The starting design was a 67-residue minibinder that rested its second and third helices, and the loop between them, against a globin from Actinomycetes. All structures and effects on binding described here were computed, and none was measured.

Target sequence: MTPEHIALVTASAARLRDRLPEIADAFYRRLFAAHPQLRALFTTDQTLLRTKFAEELHAIVQTIPDFPGFVDRTRALGARHAGYHVRAEHYALVREALLTTLAESVAPQDWTEETATAWRLAYDLTAEAMMLGAAKP

Starting design: SEEEEAEELIKKLSETQRRLILKYLEMIKSGFKISSKSSLKKAFGSEAVAKIVEKYGDAGIKVLKKF

Here is the predicted structure of the unmutated complex.
Amino acid sequence: MTPEHIALVTASAARLRDRLPEIADAFYRRLFAAHPQLRALFTTDQTLLRTKFAEELHAIVQTIPDFPGFVDRTRALGARHAGYHVRAEHYALVREALLTTLAESVAPQDWTEETATAWRLAYDLTAEAMMLGAAKP
Amino acid sequence: SEEEEAEELIKKLSETQRRLILKYLEMIKSGFKISSKSSLKKAFGSEAVAKIVEKYGDAGIKVLKKF
Repeated sequence: MTPEHIALVTASAARLRDRLPEIADAFYRRLFAAHPQLRALFTTDQTLLRTKFAEELHAIVQTIPDFPGFVDRTRALGARHAGYHVRAEHYALVREALLTTLAESVAPQDWTEETATAWRLAYDLTAEAMMLGAAKP
Repeated sequence: SEEEEAEELIKKLSETQRRLILKYLEMIKSGFKISSKSSLKKAFGSEAVAKIVEKYGDAGIKVLKKF
């Protein structure tokens, strides 16, 4: 993960900003079509799903450069997820749905291999911090 | 040696902490700024993490890759 990767993630997110509700809907539709068992881990309230998608995406995009703040907030989220039986394998399923949805949402000329790598690295960092919070004391 | 000192600190960490700190040390090497010792201690709940980041960057990476 480099500062250039963060710049690519930030640029991608800026291009998507006005379309986040539709992108969130596409993400959840893909995730639940591929993995119906995950639906029980999420609310049925569409407005709340869109809000949480935007908040999580913002955290990935905006907080990694402030690494202690990123870790602190993200591990608290991971601890809550453990209480809802979210496990490490679930993060990998979410990753694939997220990256596929982002790739479909960004114009082809803007979705380079380096941009895809940047999002994968940013998500993997987020998943590691969530698992830190889920680890038993 | 620095590697021996780093290894003693790294042994105190969980596997998840080790993986996350390795990613952070590699980020610092690639150009991210180093966070303060107190901020790192608070975020990880570990003084060992803060010391590894502060004093043992390259040695820490080398040792962490062995784990």

Binder helix 2 lay across target F67 and the helical stretch from L125 to L132, where binder R19 formed a salt bridge with E128. In the binder's loop, F32 covered the target's N-terminal residues, while helix 3 met the target surface from F67 to R75.

## Variant 1: L20→R, S35→L

Binder L20 packed against target F67 and A129, and binder S35 against P68. Replacing them with arginine and leucine gave a far poorer predicted binder, which could not be placed reliably. A charge in a nonpolar patch was a plausible cause, although neither substitution was tried alone.

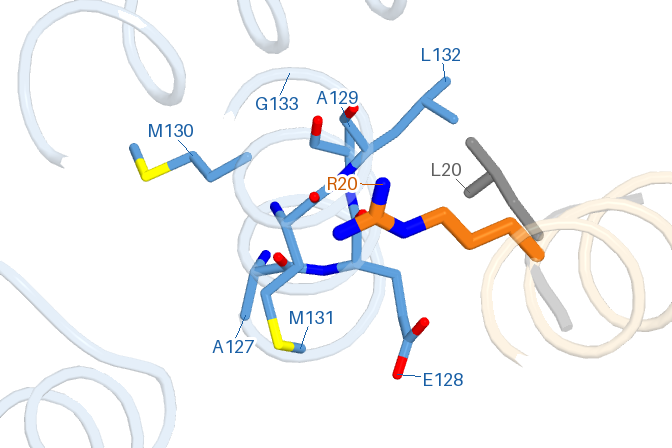
L20→R is overlaid on the earlier pose beside target A127 to G133, with the old side chain gray, the new one orange and target residues blue. In every panel, a dashed line is a polar contact in that particular model; only those that persist from model to model count as bonds in the text.

## Variant 2: A43→Q

Glutamine replaced binder A43, which touched target P68 and V71 and made a backbone hydrogen bond to R75. The calculation disfavored this variant and left its position uncertain. The longer, polar side chain may have fitted badly where helix 3 approached the target.

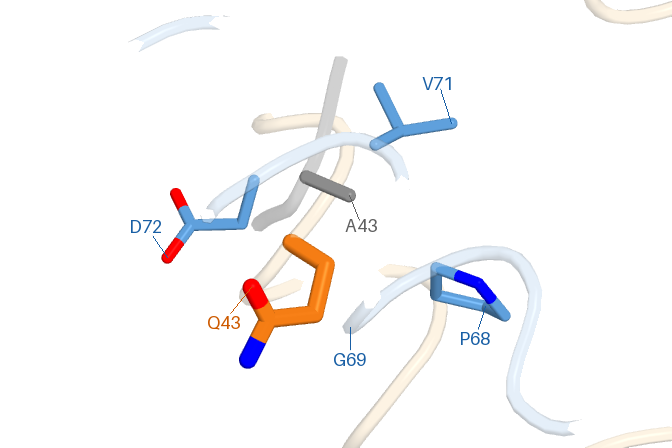
A43→Q is shown with target P68, G69, V71 and D72.

## Variant 3: F32→L

Binder F32, which lay against target M1, T2, P3 and I6, became leucine. The result was a poorer predicted binder with no well-defined placement. Leucine is also hydrophobic, so the size or flat shape of the ring probably mattered.

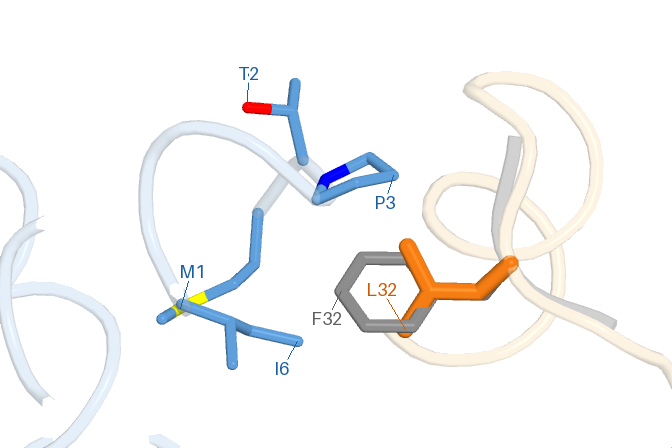
F32→L is shown with target M1, T2, P3 and I6.

## Variant 4: Y24→L, L40→E

Leucine replaced binder Y24, a contact for target F67, and glutamate replaced binder L40, which only grazed P68. The pair was strongly disfavored by the calculation, and no trustworthy complex emerged. Either the lost aromatic packing or the added charge could have been responsible.

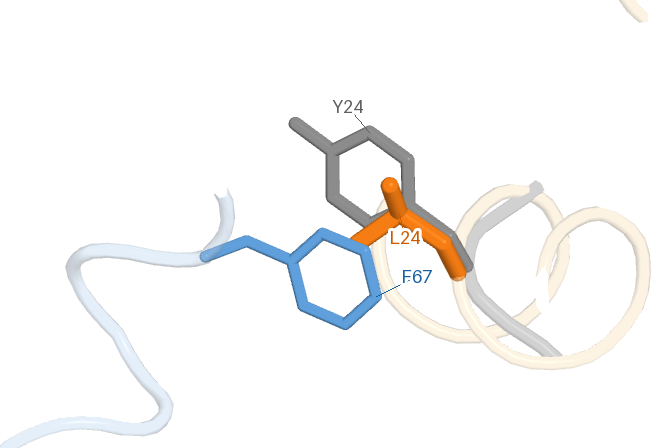
Y24→L is overlaid on the earlier pose beside target F67.

## Variant 5: T16→S, F32→E

Binder T16, which touched target M131 and L132, became serine, while F32 on the target's N-terminal patch became glutamate. This made a poorer predicted binder whose orientation was unresolved. A carboxylate probably suited target P3 and I6 less well than a ring did.

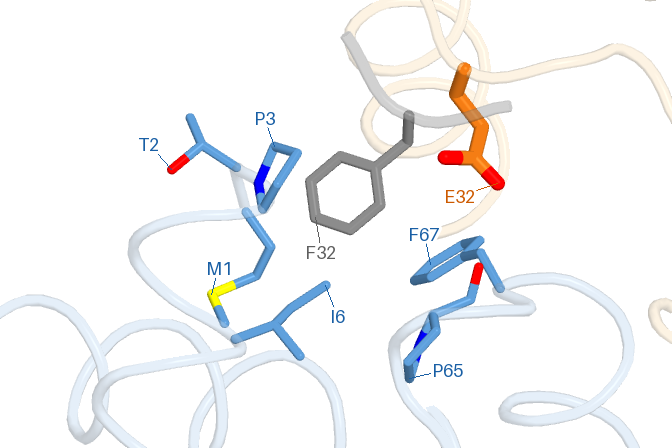
F32→E is shown with target M1 to P3, I6, P65 and F67.

## Variant 6: F32→E

Glutamate again replaced the binder ring covering target M1 to P3 and I6, this time with T16 retained. The calculation disfavored it heavily and found no dependable arrangement, consistent with a mismatch between charge and nonpolar surface. The milder loss in variant 5 suggested that T16→S had compensated somewhat, for reasons the contacts did not reveal.

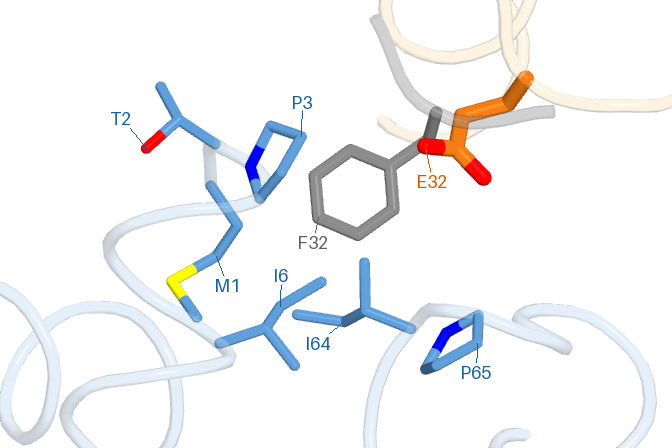
F32→E is shown with target M1 to P3, I6, I64 and P65.

## Variant 7: Q17→E, K23→Q, L40→T

Before these substitutions, binder Q17 touched target L132, K23 lay against L125 and E128, and L40 brushed P68. The variant was a far better predicted binder and became the running best, carrying all three forward.

Binder E17 still packed against L132, and T40 made no lasting contact. Q23 hydrogen-bonded to the backbone of target M1 and packed against M1, F67 and L125. Nearby, binder T16 exchanged target M131 for E128, L20 exchanged F67 for L132, Y24 gained P68, and M27 lost M1. The neutral amide's hydrogen bond offered a likely explanation, but its contribution was not isolated.

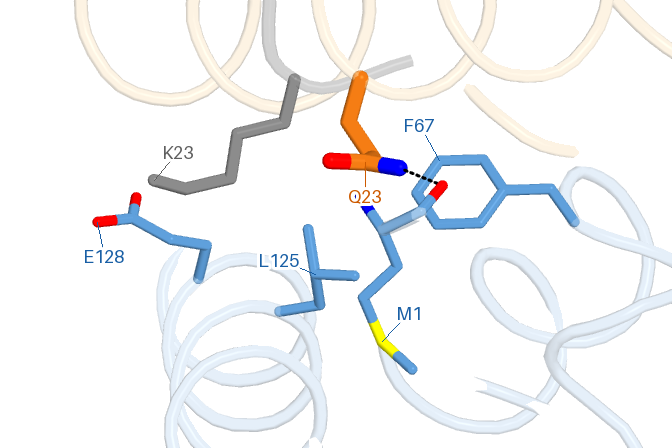
K23→Q is shown with target M1, F67, L125 and E128.

## Variant 8: T16→H

Histidine replaced binder T16, now packed against target E128 and L132. The calculation favored the change, and it joined the running best. H16 hydrogen-bonded to E128 and packed against M131 and L132, although binder S30 lost contact with target P3. The imidazole ring probably suited this mixed surface by offering both a hydrogen-bond donor and a flat face.

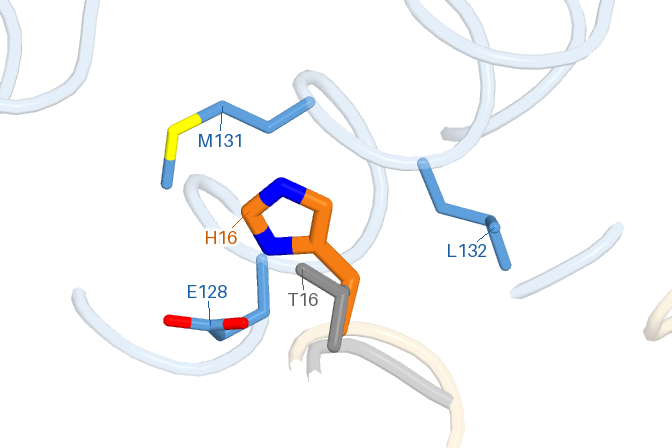
T16→H is shown with target E128, M131 and L132.

## Variant 9: L20→W

Binder L20, seated among target E128, A129 and L132, became tryptophan. A much poorer predicted binder resulted, without a credible docked position. Together with variant 1, this suggested that the site had little room for a side chain larger than leucine.

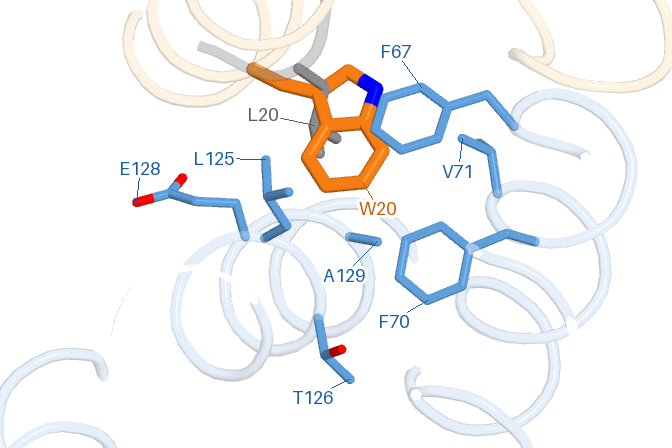
L20→W is shown with target F67, F70, V71, L125, E128 and A129.

## Variant 10: K42→Q, A43→F

Binder K42 formed a salt bridge with target D72, A43 touched P68, and both made backbone hydrogen bonds to R75. Changing them to glutamine and phenylalanine was strongly disfavored by the calculation. Q42 merely skimmed R75, whereas F43 kept its hydrogen bond and packed against P68, G69 and D72. The extra packing apparently failed to offset the lost charge pair, or the ring itself crowded the interface.

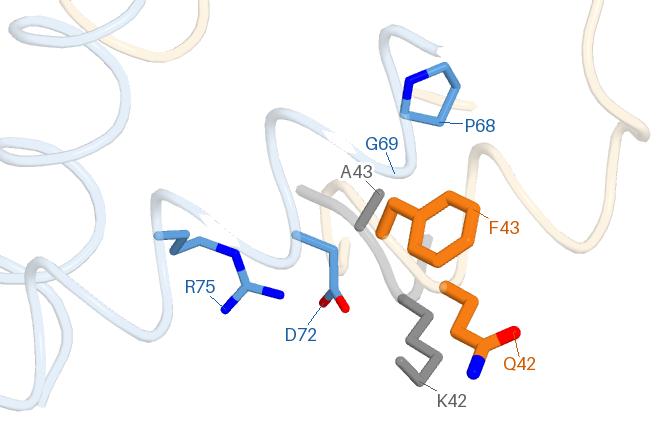
A43→F and K42→Q are shown with target P68, G69, D72 and R75.

## Variant 11: A43→Y, F44→Q

Tyrosine replaced binder A43 beside target P68 and R75, and glutamine replaced F44, which packed against F67 and V71. This was a far poorer predicted binder, and its placement was doubtful. Added bulk at position 43 and lost hydrophobic surface at 44 may both have contributed.

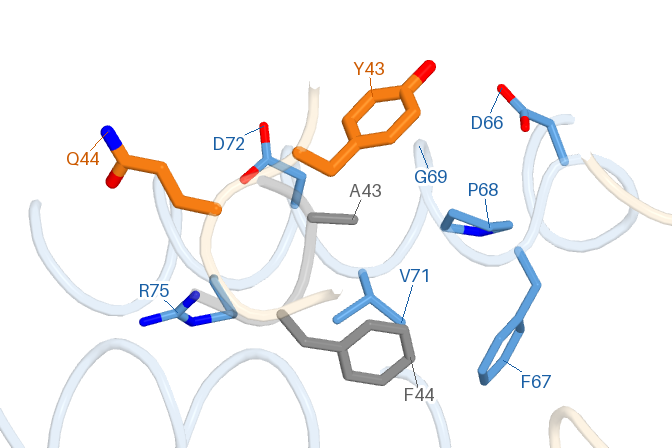
A43→Y and F44→Q are shown with target D66 to G69, V71, D72 and R75.

## Variant 12: T40→I, G45→L

Binder T40 had no persistent target contact, and loop residue G45 scarcely reached target R75. With isoleucine and leucine in their places, the variant was a better predicted binder and became the running best.

L45 packed against R75 and made a backbone hydrogen bond to target K136, while I40 only brushed P68. Binder A43 gained target D72, but K42 lost its hydrogen bond to R75 and F44 lost F67. Leucine may have extended the interface along the arginine's hydrocarbon stem, though I40 could also have helped.

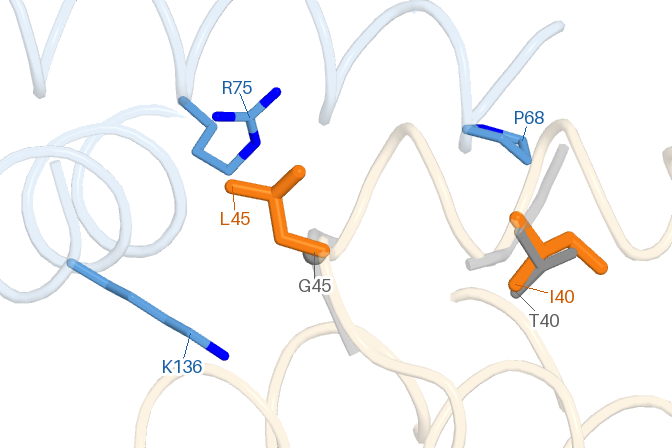
G45→L and T40→I are shown with target P68, R75 and K136.

## Variant 13: Q23→K, S30→E, L45→G

Binder Q23 (on target M1, F67 and L125) and L45 (on R75 and K136) reverted to their starting identities, and S30, which grazed P3, became glutamate. The calculation disfavored the combination. K23 retained only L125, G45 made marginal contact, and E30 touched target T2. Some packing appeared elsewhere, but binder K42 lost its salt bridge. Losing that bridge and the hydrogen bonds to M1 and K136 probably outweighed the gains.

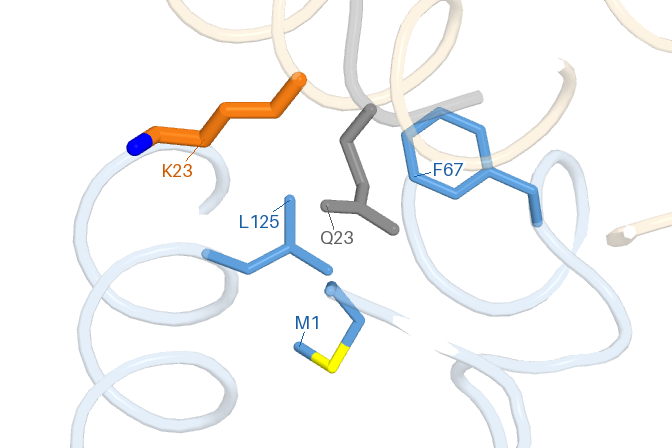
Q23→K is shown with target M1, F67 and L125.

## Variant 14: E15→P, Q23→S, F32→Y

In the running best, binder E15 lightly touched target E128, Q23 hydrogen-bonded to M1, and F32 covered P3, I6 and P65. Substituting all three produced a poorer predicted binder. P15 stayed peripheral and Y32 kept the ring's contacts while adding T2, but S23 hardly reached F67 and L125, and binder K42 lost its salt bridge. Serine was probably too short to reach M1, and proline may have strained helix 2.

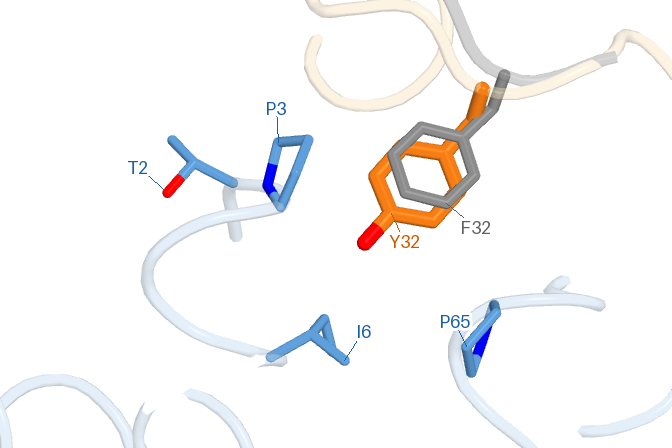
F32→Y is shown with target T2, P3, I6 and P65.

## Variant 15: F32→M, K42→E, F44→M

Methionines replaced binder F32 (on target P3, I6 and P65) and F44 (on V71), and glutamate replaced K42, the partner of target D72. The calculation disfavored this variant by a wide margin. M32 lost P65, E42 made no stable contact, and M44 touched the target only faintly. Contacts shifted elsewhere, including a new hydrogen bond from binder S36 to target D66. Repulsion from D72 and removal of the rings were both plausible causes.

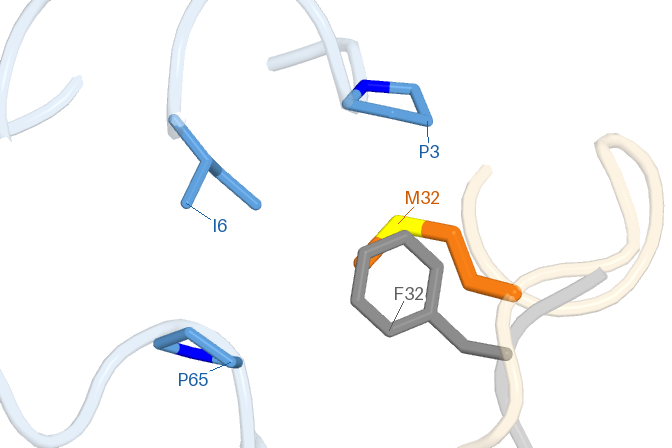
F32→M is shown with target P3, I6 and P65.

## Variant 16: F32→I

Binder F32, still on target P3, I6 and P65, became isoleucine. This alone gave a far poorer predicted binder. I32 touched T2, P3 and I6 but not P65. Binder A43 gained V71, while Q23 lost F67 and L45 lost its hydrogen bond to K136, suggesting that the smaller, branched side chain altered how the whole binder sat.

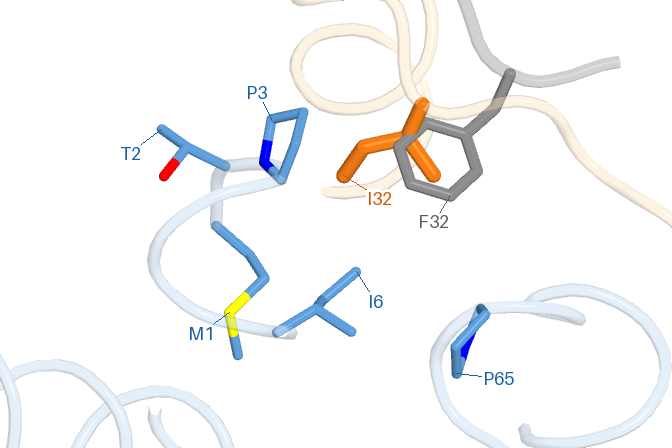
F32→I is shown with target M1 to P3, I6 and P65.

## The final design and the target's preferences

Variant 12 was the overall best and a far better predicted binder than the starting design. It carried T16→H, Q17→E, K23→Q, L40→I and G45→L.

Final design: SEEEEAEELIKKLSEHERRLILQYLEMIKSGFKISSKSSIKKAFLSEAVAKIVEKYGDAGIKVLKKF

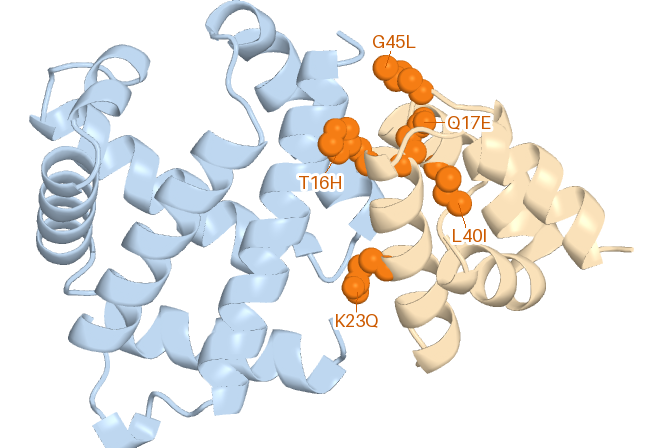
The final complex is shown with the target pale blue, the binder pale orange and side chains that differ from the start as orange spheres.

The predictions favored a closely fitted hydrophobic center bordered by specific polar contacts. On binder helix 2, L20, Y24 and M27 covered target F67, while H16 and R19 engaged E128 and the amide of Q23 reached the backbone of M1. Phenylalanine was preferred at binder position 32, where leucine, isoleucine and glutamate were each disfavored alone; tyrosine was tried only in combination. Around helix 3, the favored pattern was a positive charge at 42 facing target D72, a small residue at 43, an aromatic ring at 44 against V71, and leucine at 45 against R75.

The calculations argued against bulk at binder positions 20 and 43, charge on the nonpolar patches, and removal of the interface's aromatic rings. The preferences at 16, 20, 32 and 43 had support from single substitutions, whereas the others rested on combined changes or modelled contacts and were less certain.